# Mutating a minibinder against a gammaproteobacterial carbohydrate-binding protein

The target was a carbohydrate-binding protein from Gammaproteobacteria.

Target sequence: MQKRIIGDSRPNKASSMTEPLNLEALADVEVSSEAKEHAIEAALLPGFSGGWRAGIPGPQVIRLLFKQAQPVQCIQLDFLESAIARTQEYILRISADSGQSFREIVRQQWNFNPQGCTAESEQHVVDLPAVSIIELHITPDINNSSAFASLETMRVF

Starting minibinder: MIEILDIYPIEKGRGYLAVIFRYKGSTYTFSVNEHGNYQLELADISIEEAKSGLKEAVFDKETKEKFKKKAKKELEELKKILESQ

The predicted pose of the binder on its target:
């Protein structure tokens, strides 16, 4: 029995499944910092757990550089914060010209609260035929420069 | 001055409202849910600038007239969310 509950006008998963890009093969990564035992691969590659954690407080940058420009349909981001209350903001932007110019896809502000929302999962539509760079800029707490950023999962489709 | 063009519910599992607005010659898609989480697509302005402008725009005479029948419930919900921030 197939059931769909459509709240925001779009169908559930059975109608839009694709395999994520193999980032290990297709891209190099640059990251502003990473904590020991929470390296960026844990957010980008299958077979890891625990996600990435920043090695220093405050704003962070994660940059994927495709070895050859890739068609990108959407980008999935998952975050988890169950220990502290904080207001995260991120900017997702892309380049189609190897970093000569960037286009912002989205800015998001999310309120994490241990007694409320502790997880955030988003898919952002890109629908571009030739993306060379994806950048994620994370401010872990817009109200406190001492917070550490984290990212559970980033998948590119 | 923000001009609200449309307000409609969307669901990403989280109860979002989409707000389409015009500002300084550009059109923006802004999303907000009941927990005060925000998203701004194709942004060249900050989320704080959008929030500030929308807090004023939801009380404009033009907004009230535009949404007096269609999307009136959504406009009132948007007011509540913005006031709670």

All structures and outcomes here were computed, so each verdict reflects a predicted interface and no measured affinity.

## Round 1

The starting binder received p.Ser31Tyr and p.Gln39Arg. Ser31, in strand 3, had no stable target contact. Gln39, in strand 4, rested against target Val106 and hydrogen-bonded to Gln108.

Predicted affinity rose, and this variant became the parent. Arg39 kept both contacts, added packing against Gln108 and formed a salt bridge with target Glu122, although binder Ala43 left target Arg107. Tyr31 made no lasting contact. The new charge pair was the likelier cause, but the mutations were not tested separately.

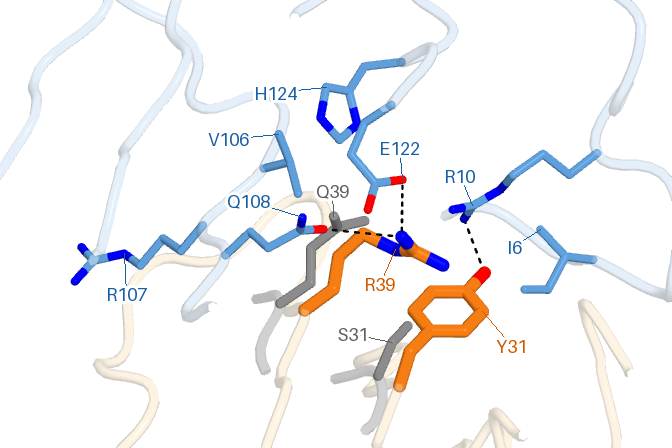
Binder mutations p.Gln39Arg and p.Ser31Tyr with target Val106, Gln108 and Glu122, showing old side chains in gray, new ones in orange and target residues in blue. Here and below, any dashes link polar atoms that lie close in one sampled model; the text follows the consensus of the predictions, so the two can differ.

## Round 2

The mutation p.Ile45Phe replaced a binder loop residue that only grazed target Arg107.

The variant was superior by the score and became the parent. Phe45 also just brushed Arg107, but binder Leu42 now packed against target Ile105. The larger ring may have helped indirectly by settling the loop.

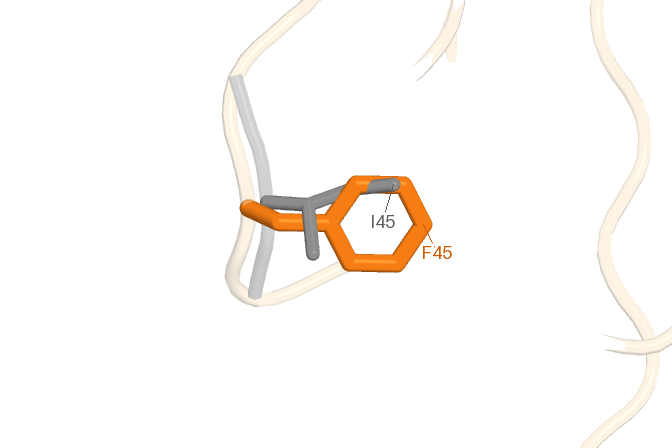
Binder mutation p.Ile45Phe, with no target residue near enough to be drawn.

## Round 3

Two adjacent loop positions changed, through p.Arg14Gln and p.Gly15Leu. Arg14 lay against target Trp110 and formed a salt bridge with Glu122, while Gly15 had no regular contact.

Predicted affinity fell sharply, and the parent was kept. Gln14 hardly reached Trp110 and lost the salt bridge, and Leu15 found no partner. Either the lost contacts or the replacement of a flexible glycine could have contributed.

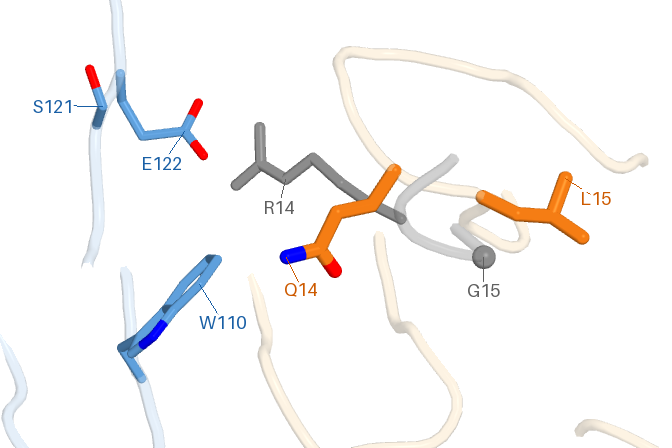
Binder mutations p.Arg14Gln and p.Gly15Leu with target Trp110, Ser121 and Glu122.

## Round 4

This round paired p.Arg14Gln with p.Arg39Glu. Both arginines formed salt bridges with target Glu122; Arg14 also touched Trp110, and Arg39 touched Val106 and Gln108.

The result was a far poorer predicted binder and was discarded. No reliable binding arrangement emerged. Removing two positive charges near Glu122 while adding a negative one probably turned attraction into repulsion.

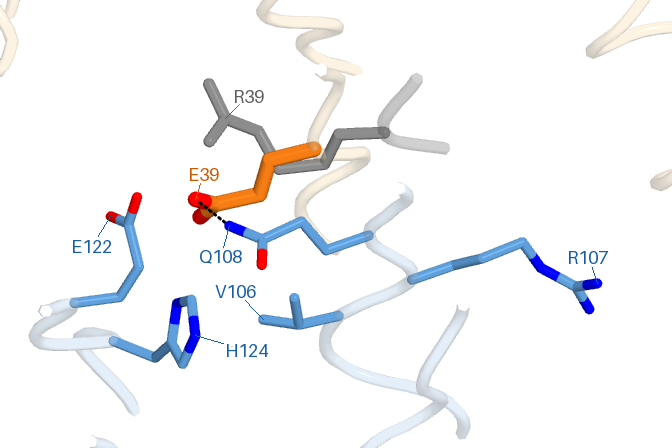
Binder mutation p.Arg39Glu with target Val106, Gln108, Glu122 and His124.

## Round 5

The mutations p.Gly13Ser and p.Gly15Leu replaced the loop glycines flanking binder Arg14. Neither glycine had a persistent target contact.

The pair was predicted to be beneficial and was carried into the new parent. Leu15 packed against target Trp110, while Ser13 made no stable contact. Binder Arg14, Asn37 and Arg39 gained hydrogen bonds to the target's Ala119 backbone, Asn111 and Gln108, respectively.

Leucine suits the broad nonpolar face of a tryptophan, and a loop with fewer glycines may have been better ordered. Since Leu15 had missed Trp110 in round 3, its fit apparently depended on its neighbors.

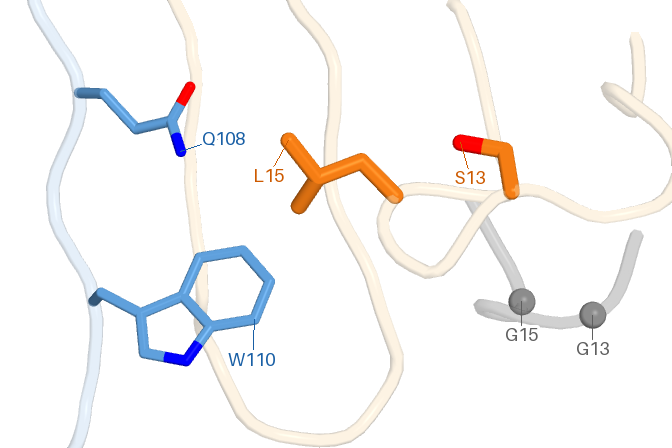
Binder mutations p.Gly13Ser and p.Gly15Leu with target Gln108 and Trp110, the old binder overlaid on the new pose.

## Round 6

Next, p.Arg39Glu was made alone. Arg39 lay across target Val106 and Gln108, hydrogen-bonded to Gln108 and paired with Glu122.

Predicted affinity dropped steeply, so the parent stood. The variant could not be placed on the target with confidence. Charge reversal here was thus sufficient for a large predicted loss, most likely because it set one carboxylate against another.

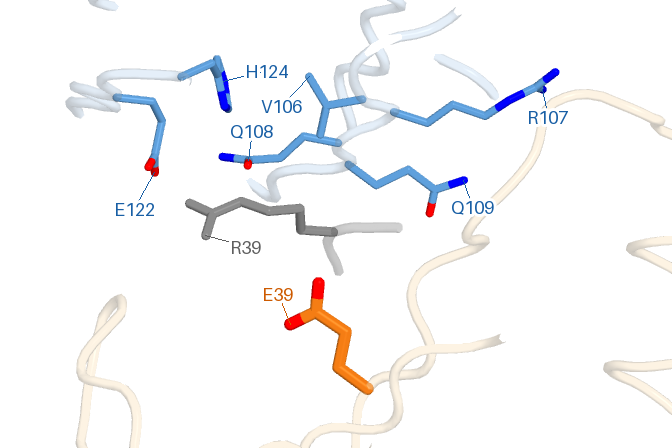
Binder mutation p.Arg39Glu, overlaid on the parent's pose, with target Val106, Gln108 and Glu122.

## Round 7

The combination of p.Arg14Gln and p.Arg39Glu was tried on the updated parent. Besides touching target Trp110 and Glu122, Arg14 now hydrogen-bonded to the backbone of Ala119 and Ser121. Arg39 held Val106, Gln108 and Glu122.

The variant was far inferior by the score and was dropped. The binder shifted, and Leu15 left target Trp110, though Gln14 still touched it. Glu39 kept the Val106 and Gln108 contacts but sat close to the like-charged Glu122. Binder Lys12 and Tyr16 engaged Glu122 through a salt bridge and a hydrogen bond, apparently without making up the loss.

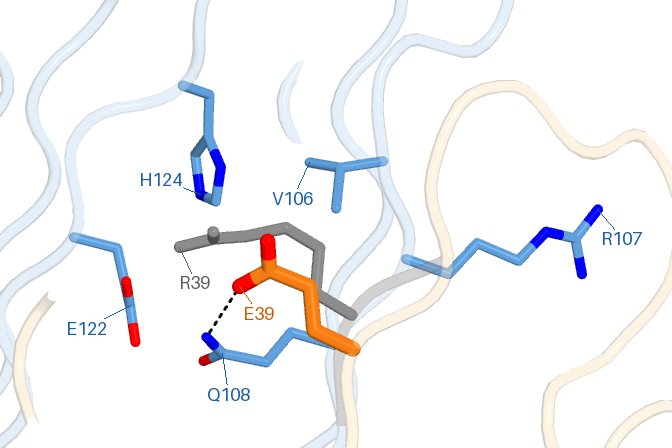
Binder mutation p.Arg39Glu with target Val106, Gln108 and Glu122, the old binder overlaid on the new pose.

## Round 8

Here p.Thr29Ile accompanied p.Arg39Glu. Thr29, in strand 3, had no stable target contact, whereas Arg39 engaged target Val106, Gln108 and Glu122.

The pair was predicted to be strongly deleterious and was not kept. Its position on the target was uncertain. The outcome resembled that of Glu39 alone, with no sign of rescue by Ile29.

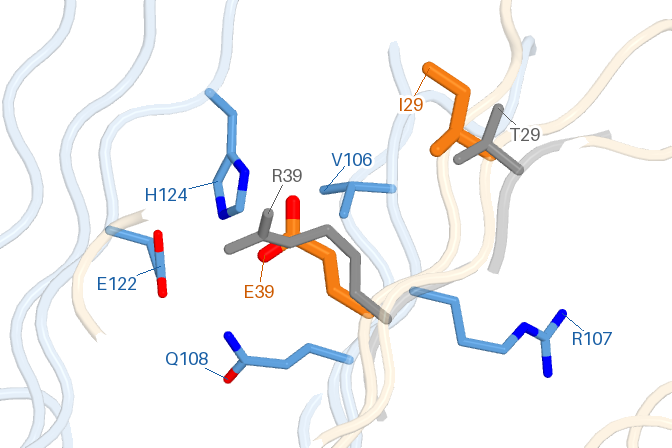
Binder mutations p.Arg39Glu and p.Thr29Ile with target Val106, Gln108 and Glu122.

## Round 9

The mutation p.Val32Ala shortened a strand 3 residue with no lasting target contact, while p.Arg39Glu replaced the arginine paired with target Glu122.

Predicted affinity fell heavily, leaving the parent in place. Again no dependable complex emerged. The charge reversal could account for this, so little was learned about Ala32.

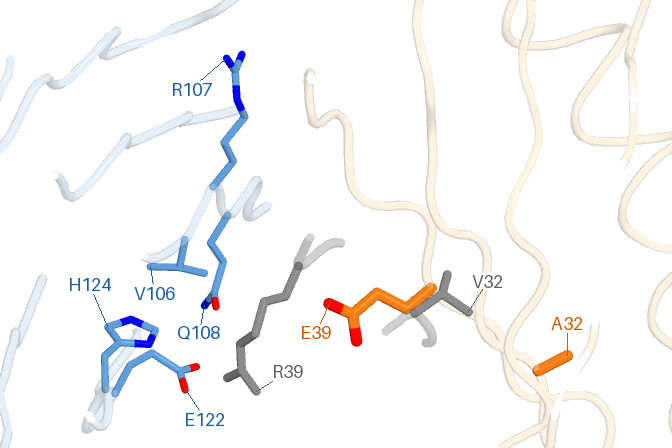
Binder mutations p.Arg39Glu and p.Val32Ala, overlaid on the parent's pose, with target Val106, Gln108 and Glu122.

## Round 10

In strand 4, p.Glu41Phe replaced a residue that only skimmed target Ile105 and Val106.

This made a much poorer predicted binder, which was set aside. Phe41 merely grazed target Ile105 and Val125, the binder shifted, and a backbone hydrogen bond between binder Phe45 and target Arg107 disappeared. Despite the nonpolar surroundings, the ring found no snug fit, and its bulk may have displaced the binder.

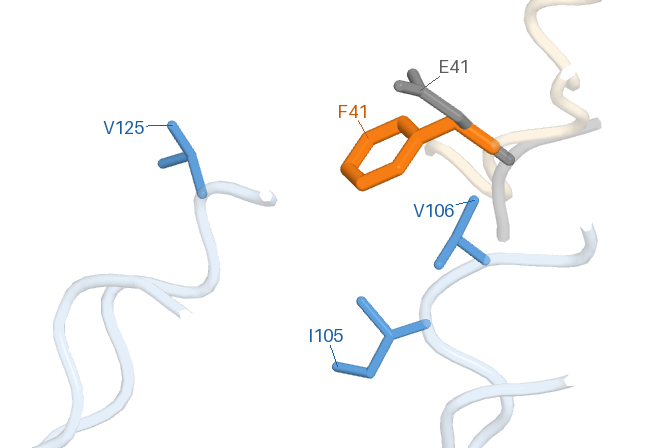
Binder mutation p.Glu41Phe with target Ile105, Val106 and Val125.

## Round 11

This round combined p.Arg14Gln with p.Leu42Pro. Arg14 contacted target Trp110, Ala119, Ser121 and Glu122. Leu42, in the loop after strand 4, packed against target Ile105 and shared a backbone hydrogen bond with it.

The variant was inferior by the score, and the parent remained. Gln14 kept only the Trp110 contact, and Pro42 scarcely touched target Glu104 and Ile105. Binder Glu41 gained packing on target Val106, and Ala43 gained packing and a backbone hydrogen bond with Glu104, but Asn37 lost a hydrogen bond to Asn111. Either mutation could have been responsible.

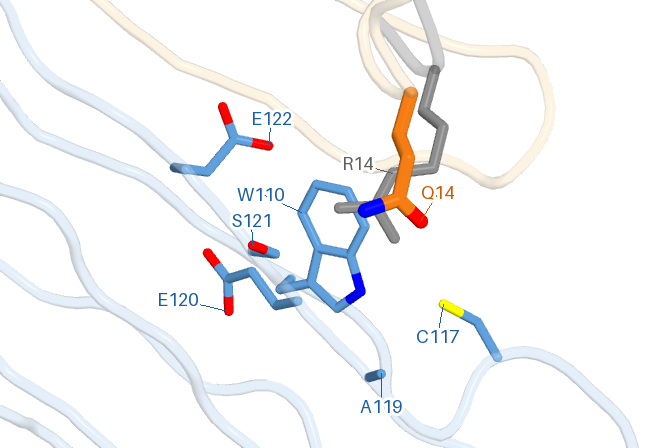
Binder mutation p.Arg14Gln with target Trp110, Ala119, Ser121 and Glu122.

## Round 12

The mutation p.Leu42Pro was then made alone, at the residue that held target Ile105 through both backbone and side chain.

Predicted affinity fell, and the mutation was not retained. Contacts around Pro42 and Asn37 changed just as in round 11, so proline was enough to explain that result. Proline lacks a backbone NH and restricts the chain, which probably frayed the end of the strand pairing. The new Ala43 contacts did not compensate.

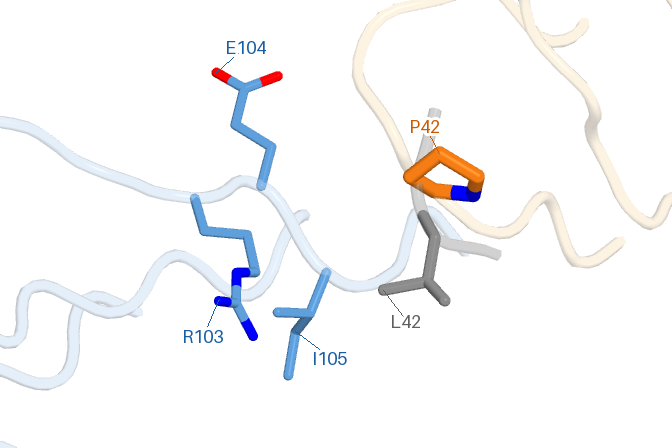
Binder mutation p.Leu42Pro with target Arg103, Glu104 and Ile105.

## Round 13

Here p.Arg14Gln was joined by p.Lys72Pro. Arg14 touched target Trp110, Ala119, Ser121 and Glu122, while Lys72, in helix 3, had no regular target contact.

The pair was predicted to be about neutral, and the parent was kept. Gln14 still lay against Trp110 but lost the arginine's polar contacts, and binder Asn37 lost a hydrogen bond to target Asn111. Pro72 made no stable contact.

Arg14's charge therefore seemed dispensable in this parent, perhaps because Arg39 still paired with Glu122. Its loss alone was thus a doubtful explanation for round 3. Proline usually strains a helix, so this result was no assurance of a stable fold.

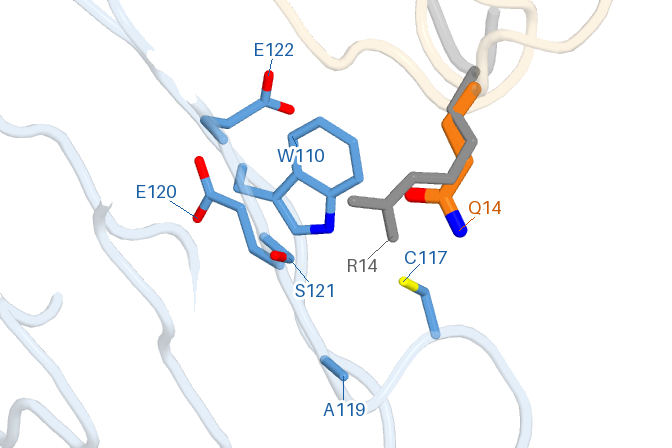
Binder mutation p.Arg14Gln with target Trp110, Ala119, Ser121 and Glu122.

## Round 14

The mutations were p.Thr29Ile and p.Leu42Pro. Thr29 had no persistent target contact, and Leu42 packed and hydrogen-bonded with target Ile105.

Together they were predicted to be deleterious and were discarded. Ile29 gained no partner, and Pro42 reproduced the rearrangement seen in round 12. The lost hold on Ile105 was again the likely cause.

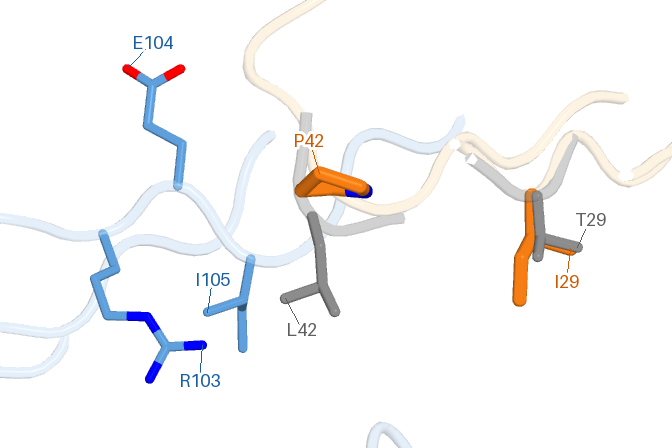
Binder mutations p.Leu42Pro and p.Thr29Ile with target Arg103, Glu104 and Ile105.

## Round 15

This time p.Thr29Ile came with p.Phe45Ile, which restored the starting residue. Thr29 had no stable target contact, while Phe45 made a backbone hydrogen bond to target Arg107.

Predicted affinity fell sharply, and the parent stayed. Neither isoleucine held the target, and the binder shifted. Binder Gly36 lost its hydrogen bond to target Asn111, and Ile47 left Arg107 and Gln108. New links from binder Tyr38 to target Glu89 and from Asp44 to Arg103 did not offset this. Together with round 2, the result suggested that Phe45 supported the loop's shape, though Ile29 may have contributed.

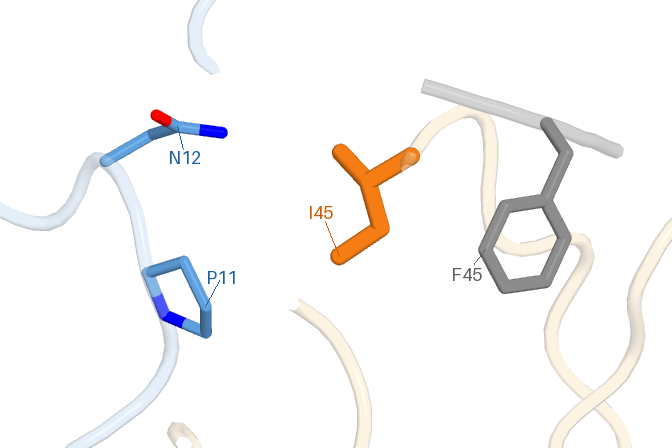
Binder mutation p.Phe45Ile with target Pro11 and Asn12, the old binder overlaid on the new pose.

## The resulting design

The best design came from round 5 and carried p.Gly13Ser, p.Gly15Leu, p.Ser31Tyr, p.Gln39Arg and p.Ile45Phe. It was a far better predicted binder than the start, with a confidently modelled interface.

Final sequence: MIEILDIYPIEKSRLYLAVIFRYKGSTYTFYVNEHGNYRLELADFSIEEAKSGLKEAVFDKETKEKFKKKAKKELEELKKILESQ

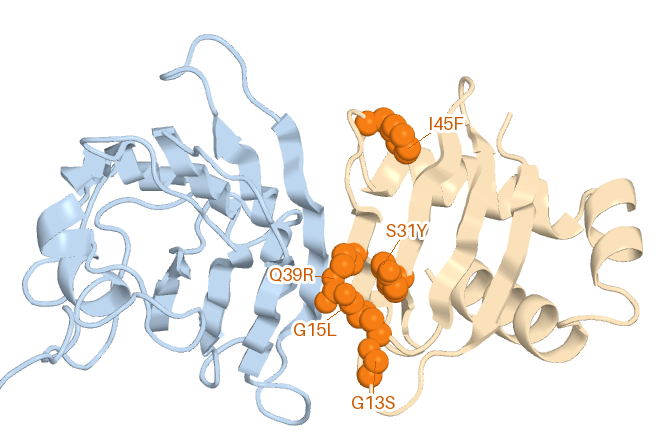
The whole final complex, with the target in pale blue, the binder in pale orange and side chains differing from the start as orange spheres.

## What this target wants from a binder

The predictions favored a binder strand running along target Ile105 to Asn111. Binder Tyr38, Leu40 and Leu42 paired backbone to backbone with target Gln109, Arg107 and Ile105, while His35, Gly36 and Asn37 hydrogen-bonded to Asn111. Binder Ile47 covered target Arg107 to Gln109, and Glu48 hydrogen-bonded to Gln109, though neither was mutated.

The clearest side-chain preference was at binder position 39, for a long, positive residue that could cross target Val106 and Gln108 to reach Glu122. The favored design also had leucine at 42 against target Ile105, phenylalanine at 45, and Ser13 with Leu15, the latter resting on target Trp110. In that setting, position 14 appeared to tolerate glutamine, which still packed on Trp110.

The predictions argued against a negative charge at binder position 39, a bulky aromatic ring at 41, proline at 42 and a return to isoleucine at 45.